The target is a HicA family toxin from a Streptomyces type II toxin-antitoxin system.

Target sequence: MKRRDLMKRLKQIAAEKEVDFTGPEGSGRGRHETYKIGAVKVHVPRHSEIAEGTAESIIRTAVSTPSSRAKKGRTE

Starting nanobody sequence: EVQLLESGGGEVQPGGSLRLSCAASGFTIIDYNMHWYRQAPGKQREWVSTIDTDGDLLYAESVKGRFTISRDNAKNTLYLQMSSLRAEDTAVYYCARGPPYYVGSLVWGQGTLVTVKP

The two are predicted to dock like this:
């Protein structure tokens, strides 16, 4: 999977959950950059091609992020 | 102060077209992820489209091929061109800005109503 396509998917997940997508965090000196989807951290490899198993794991972590609209009722 | 002001909503026949506008003030739209959301009566608000800071365009599957997000940086205005409208597109449409500097929550406009009449 292209890193660009993974990043687009992560941004889409964040938008669907109505949470922010932020990063990269820290110095960025390792082989990964750390991003946040709301409060949940994801660690994205710097390489332009990301192994499919790695990309799937990152996406599963992102999908597990609580939505800002999980509450039912009169809020927003 | 940050403000988002949507316009361009109205009534339209199925198969028709509308262009929504979101005039932004208090910030420069190219520096933020910009979004459209919609909320149909009795339903939860759902994401429609995003134009990100890299200029990449993202669409919900239900609107792909029918809606186009764009911006005019000189006018500091976000657009949603809607075509091939269907009854299920009836909703209040909201413009939203992503958080500043990777901190905070979305900033929302007041919304503009789109009604697709049978």
């Amino acid at each position: 999977m292209k890193r660009r396509d993974l990043m687009k998917r992560l941004k889409q997940i964040a938008a669907e959950k109505e949470v922010d997508f932020t990063g990269p965090e820290g110095s960025g000196r390792g082989r990964h950059e750390t991003y946040k989807i709301g409060a949940v951290k994801v660690h994205v490899p710097r390489h332009s091609e990301i192994a499919e198993g790695t990309a799937e794991s990152i996406i599963r972590t992102a999908v597990s992020t609580p939505s800002s609209r999980a509450k039912k009722g009169r809020t927003e | 102060e940050v403000q988002l002001l949507e316009s361009g909503g109205g009534e339209v026949q199925p198969g028709g077209s509308l262009r929504l506008s979101c005039a932004a003030s208090g910030f420069t739209i190219i520096d933020y992820n910009m979004h459209w959301y919609r909320q149909a009566p009795g339903k939860q608000r759902e994401w429609v489209s995003t134009i990100d800071t890299d200029g990449d365009l993202l669409y919900a599957e239900s609107v792909k091929g029918r809606f186009t997000i764009s911006r005019d940086n000189a006018k500091n205005t976000l657009y949603l061109q809607m075509s091939s409208l269907r009854a299920e597109d009836t909703a209040v449409y909201y413009c939203a800005r992503g958080p500043p500097y990777y901190v905070g929550s979305l900033v929302w406009g007041q919304g503009t109503l789109v009604t697709v009449k049978p």

All structures and binding effects described here are predicted by computation, and none has been measured.

## Round 1: Leu58Asp

Binder Leu58 (numbered sequentially along the chain) lies in CDR2, against the target's helical Lys8 and Lys11. With aspartate in its place, predicted affinity is lower, so the starting design remains the baseline. The variant has no reliable pose. A negative charge might seem to suit two lysines, but leucine probably serves better by covering their hydrocarbon stems.

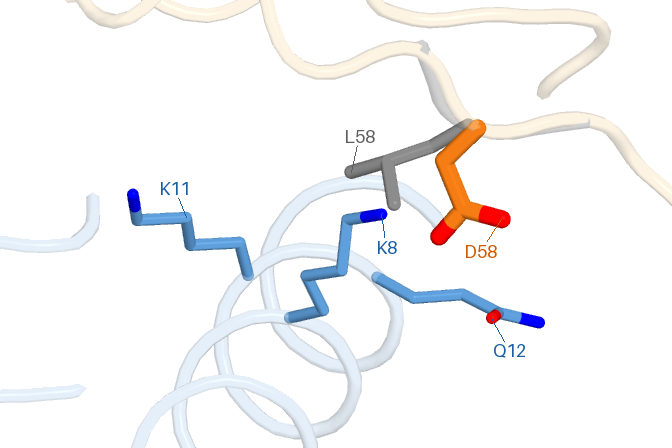
Leu58Asp, with the old side chain gray, the new one orange, and target Lys8, Lys11 and Gln12 blue. The close-ups each come from a single predicted structure, whose polar contacts are dashed; only those that persist from model to model count as bonds in the text.

## Round 2: Leu106Lys

In CDR3, Leu106 rests on target Glu18. Swapping it for lysine leaves predicted affinity about the same, and the baseline stands. Lys106 forms a salt bridge with target Asp20, but the binder shifts, separating its Tyr37 from target Ala15 and its Trp108 from Glu18. These changes may cancel out.

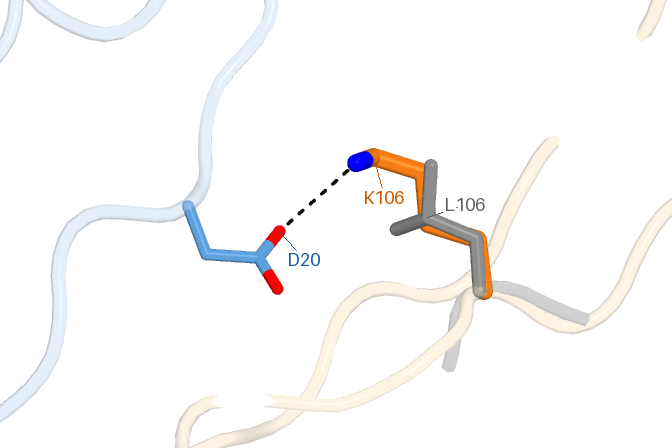
Leu106Lys with target Asp20.

## Round 3: Asp54Trp

Tryptophan replaces CDR2's Asp54, which forms a salt bridge with target Lys11. The prediction hardly moves, so aspartate stays. The indole ring lies against target Lys11 and Phe21, apparently trading a charge pair for packing of similar value.

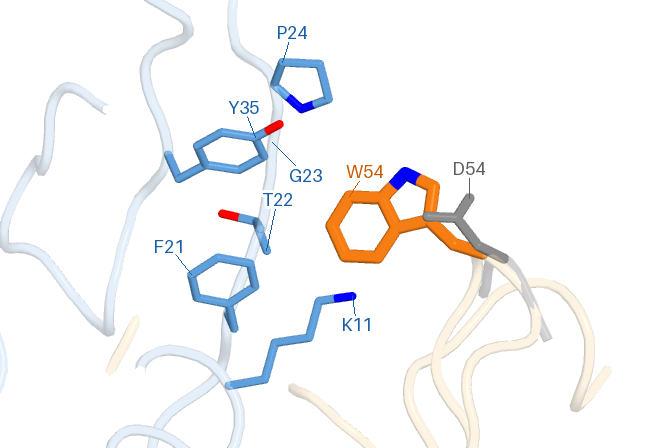
Asp54Trp with nearby target residues, including Lys11 and Phe21.

## Round 4: Leu57Ile

Leu57, a CDR2 residue with no consistent target contact, becomes isoleucine. Predicted affinity is essentially unchanged, and the swap is dropped. Isoleucine finds no lasting partner either, which probably explains the indifference.

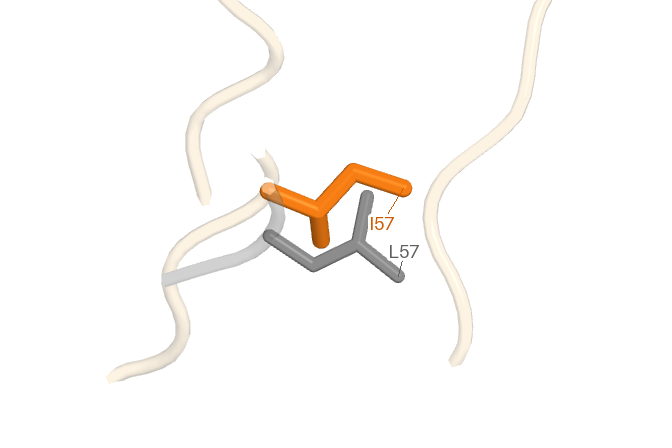
Leu57Ile, with no target residue near enough to draw.

## Round 5: Tyr102Trp

Tyr102 in CDR3 lies against target Thr22 and Gly23. Enlarging it to tryptophan brings neither a predicted gain nor a loss, and the baseline holds. The new ring touches target Thr22 and Lys36, so one aromatic contact seems to substitute for another.

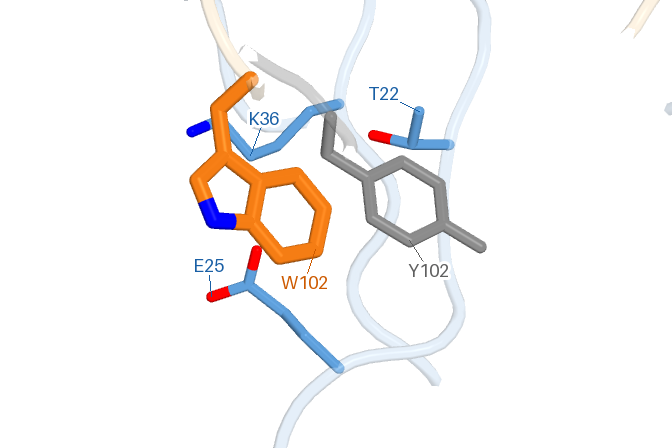
Tyr102Trp with target Thr22, Glu25 and Lys36.

## Round 6: Asp56Gly

This swap removes the side chain of Asp56, a CDR2 residue without a stable target contact. The result is a predicted loss, and aspartate is retained. No dependable pose emerges, so contacts cannot explain it; glycine may make the loop too flexible.

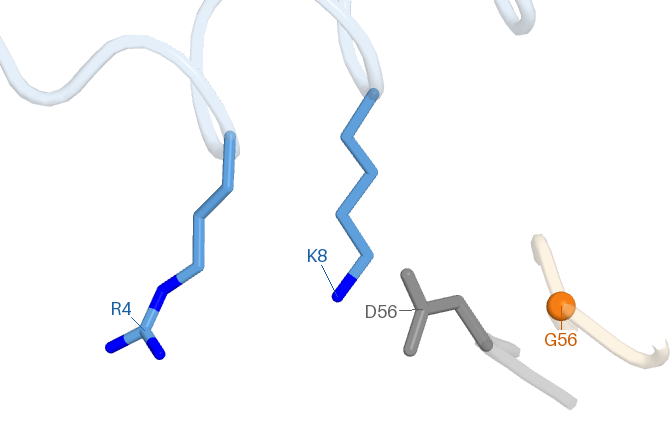
Asp56Gly with target Arg4 and Lys8.

## Round 7: Thr50Ile

Thr50 in CDR2 only grazes target Ala15. Predicted affinity is lower with isoleucine, which is set aside. The variant cannot be placed confidently on the target. Extra bulk or the missing hydroxyl could be responsible.

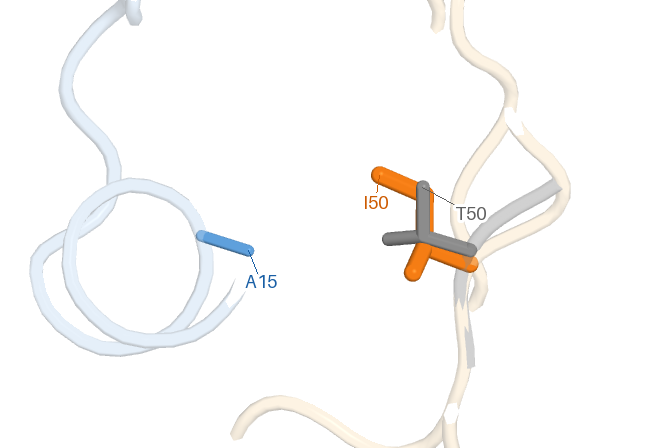
Thr50Ile with target Ala15.

## Round 8: Tyr102Ser

Serine now replaces Tyr102, removing the ring that meets target Thr22 and Gly23. Predicted affinity is higher, and this variant becomes the baseline. Ser102 merely brushes target Asp20, too little to explain the gain. Since tyrosine and tryptophan fare alike, a small residue may let CDR3 settle more comfortably than either ring does.

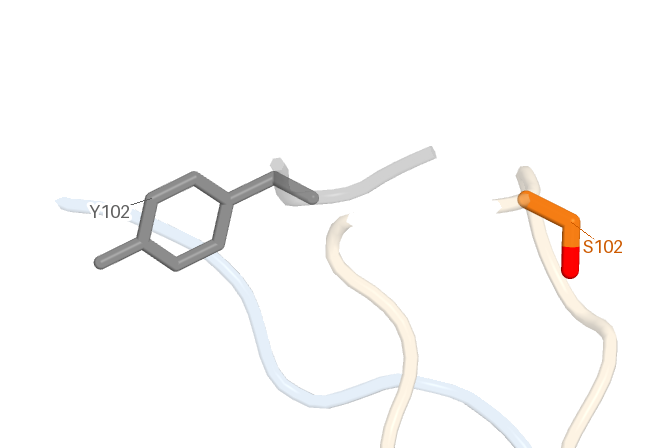
Tyr102Ser, with no target residue within drawing range.

## Round 9: Leu58Gln

Leu58, still against target Lys8 and Lys11, is swapped for glutamine. A large predicted loss follows, and leucine stays. As with aspartate, the pose is uncertain. Glutamine is neutral, which suggests that the shared problem is lost hydrophobic packing.

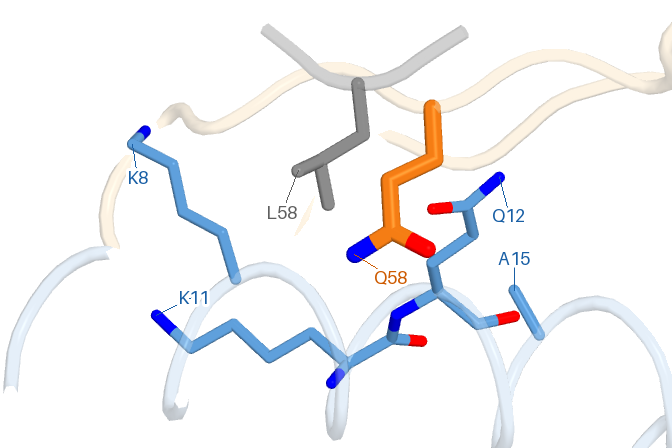
Leu58Gln with target Lys8, Lys11, Gln12 and Ala15.

## Round 10: Ser105Ile

Ser105 in CDR3 makes glancing contact with target Asp20. Isoleucine here lowers predicted affinity and is not kept. It has no persistent contact with the target, leaving the cause unclear, though a bulky, branched side chain might disturb the loop.

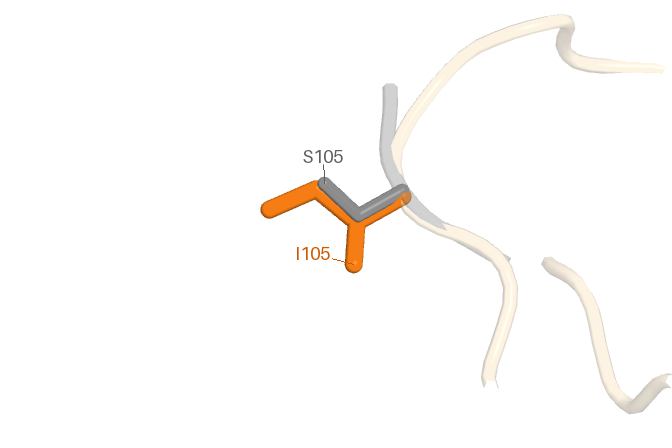
Ser105Ile, with no target residue close enough to show.

## Round 11: Leu106Phe

Phenylalanine takes the place of Leu106, which leans on target Glu18. The swap yields a predicted gain and joins Ser102 in the baseline. Phe106 keeps the Glu18 contact and also reaches target Val19. Its broad, flat ring probably covers this target loop more fully.

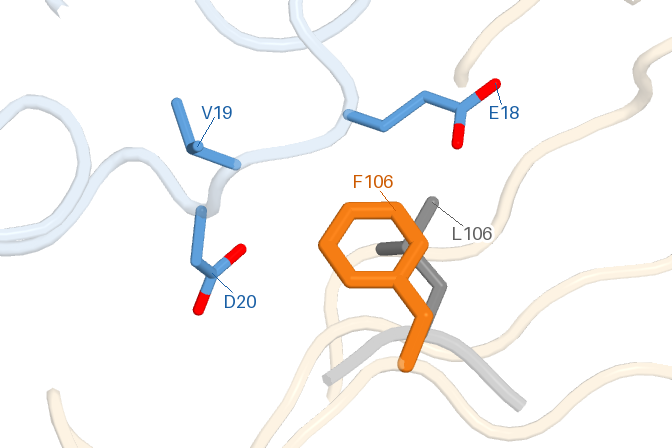
Leu106Phe with target Glu18, Val19 and Asp20.

## Round 12: Pro99Gln

Pro99 in CDR3 sits against target Asp20. With glutamine, predicted affinity is higher, and the swap is carried forward. The backbone of Gln99 now hydrogen-bonds to Asp20. Proline lacks an amide hydrogen and restricts the chain's shape, so the benefit plausibly comes from freeing the backbone.

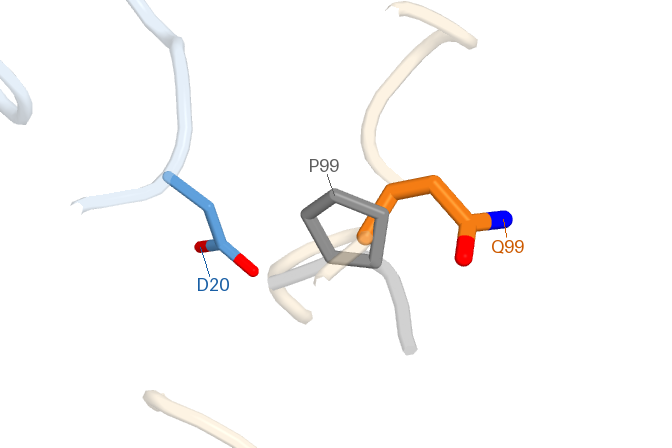
Pro99Gln with target Asp20.

## Round 13: Gln99His

The new Gln99, bonded through its backbone to target Asp20, becomes histidine. Predicted affinity holds roughly level, so glutamine remains. His99 preserves the bond, consistent with the backbone mattering most here. The pose shifts in what seems an even trade: binder Asn33 loses hydrogen bonds to target Asp20 and Phe21, while the backbone of binder Gly104 bonds to Asp20 and binder Asp54 regains its salt bridge with target Lys11.

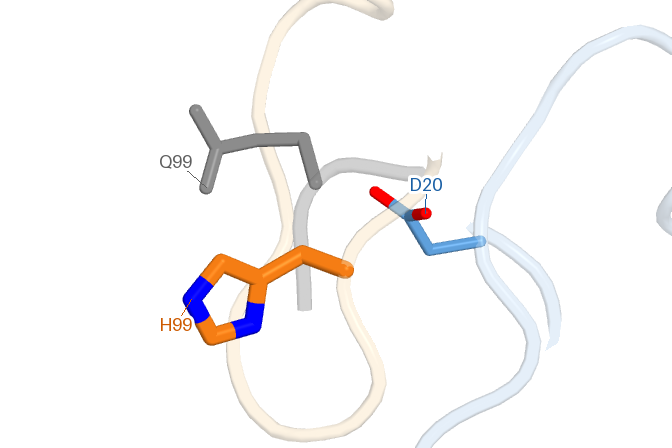
Gln99His with target Asp20.

## Round 14: Leu58Lys

Lysine replaces Leu58 where it meets target Lys8 and Lys11. Predicted affinity is far lower, and the baseline is unchanged. Lys58 still touches Lys11 but brings two positive charges close together. Binder Trp47 loses contact with target Gln12 and Glu16, and binder Asn33 its bond to Phe21, despite new contacts from binder Asn33 and His35 to Asp20. Repulsion likely compounds the cost of removing leucine.

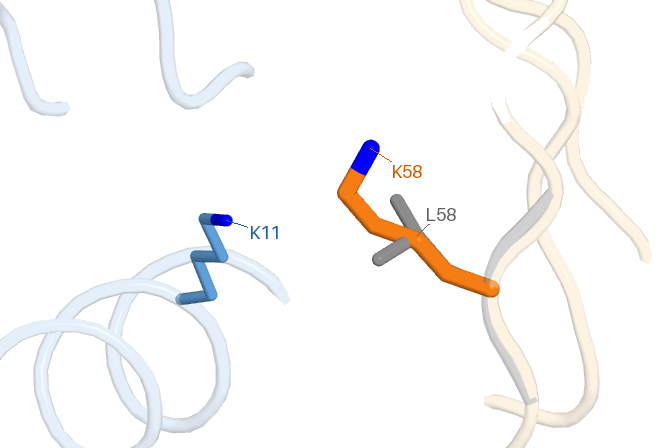
Leu58Lys with target Lys11.

## Round 15: Phe106Lys

Phe106, which in the baseline spans target Glu18, Val19 and Asp20, is swapped for lysine. The predicted loss is large, so phenylalanine stays. Lys106 finds no regular partner, and the binder shifts. Its Asp54 pairs with target Lys11, but its Asn33 and Gln99 lose their hydrogen bonds to the target loop. Lysine matches leucine in round 2, but here it forms no salt bridge and displaces a ring that probably supports neighboring bonds.

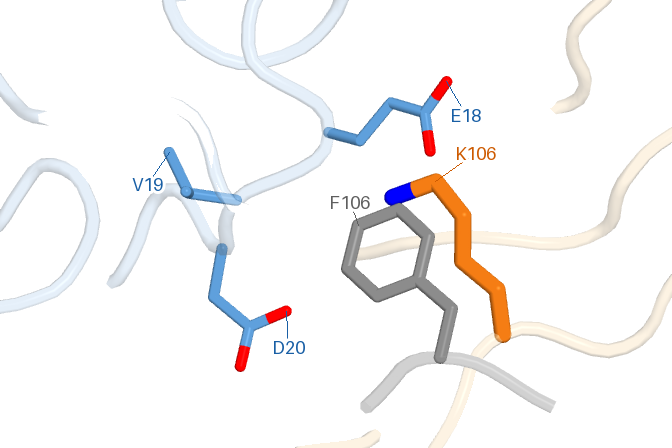
Phe106Lys with target Glu18, Val19 and Asp20.

## Round 16: Asp52Glu

Asp52 in CDR2 forms a salt bridge with target Lys11, and glutamate lengthens it by one methylene group. This gives a predicted gain and enters the baseline. Glu52 lies along Lys11, while binder Asp54 picks up a salt bridge to that lysine and binder Asp56 meets target Lys8. The benefit may come from a better fit of the whole acidic loop.

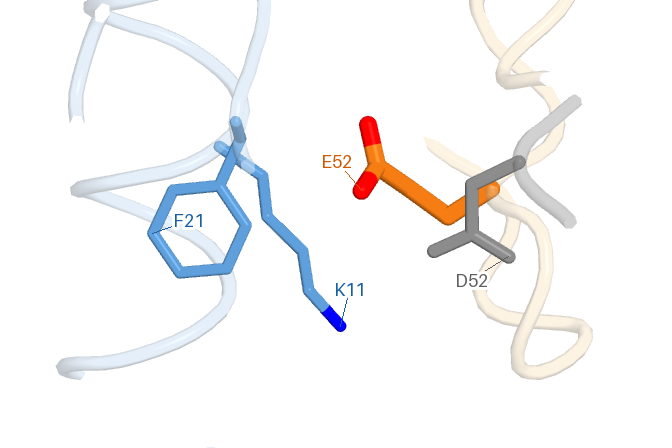
Asp52Glu with target Lys11 and Phe21.

## The resulting design

The best design combines Asp52Glu, Pro99Gln, Tyr102Ser and Leu106Phe. Its predicted affinity is far higher than the starting nanobody's, and its interface is modelled with confidence.

Final sequence: EVQLLESGGGEVQPGGSLRLSCAASGFTIIDYNMHWYRQAPGKQREWVSTIETDGDLLYAESVKGRFTISRDNAKNTLYLQMSSLRAEDTAVYYCARGQPYSVGSFVWGQGTLVTVKP

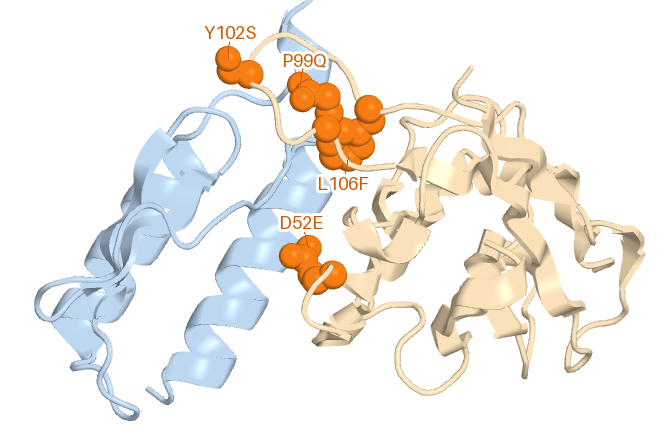
The final complex, with the target pale blue, the binder pale orange, and side chains that differ from the start as orange spheres.

## What the target wants from a binder

At the target's helical Lys8 and Lys11, the predictions favor hydrophobic packing surrounded by acidic residues. Binder Leu58 supplies the packing, while Glu52 rests on Lys11 and both Asp54 and Asp56 pair with its charge.

Along the target loop from Glu18 to Phe21, they favor an aromatic ring at binder position 106 and a backbone at 99 that can bond to Asp20, with binder Asn33 adding hydrogen bonds. Nearby, at 102, small serine is preferred to a large ring.

The binder's framework also carries the modelled interface, although no swap tests it. Tyr37 and Trp47 meet the target helix around Ala15, Arg45 engages Glu18 and Arg69, and Trp108 lies against Glu18.

The predictions argue against polar or charged residues at binder position 58, lysine in place of Phe106, glycine at 56, and isoleucine at 50 or 105.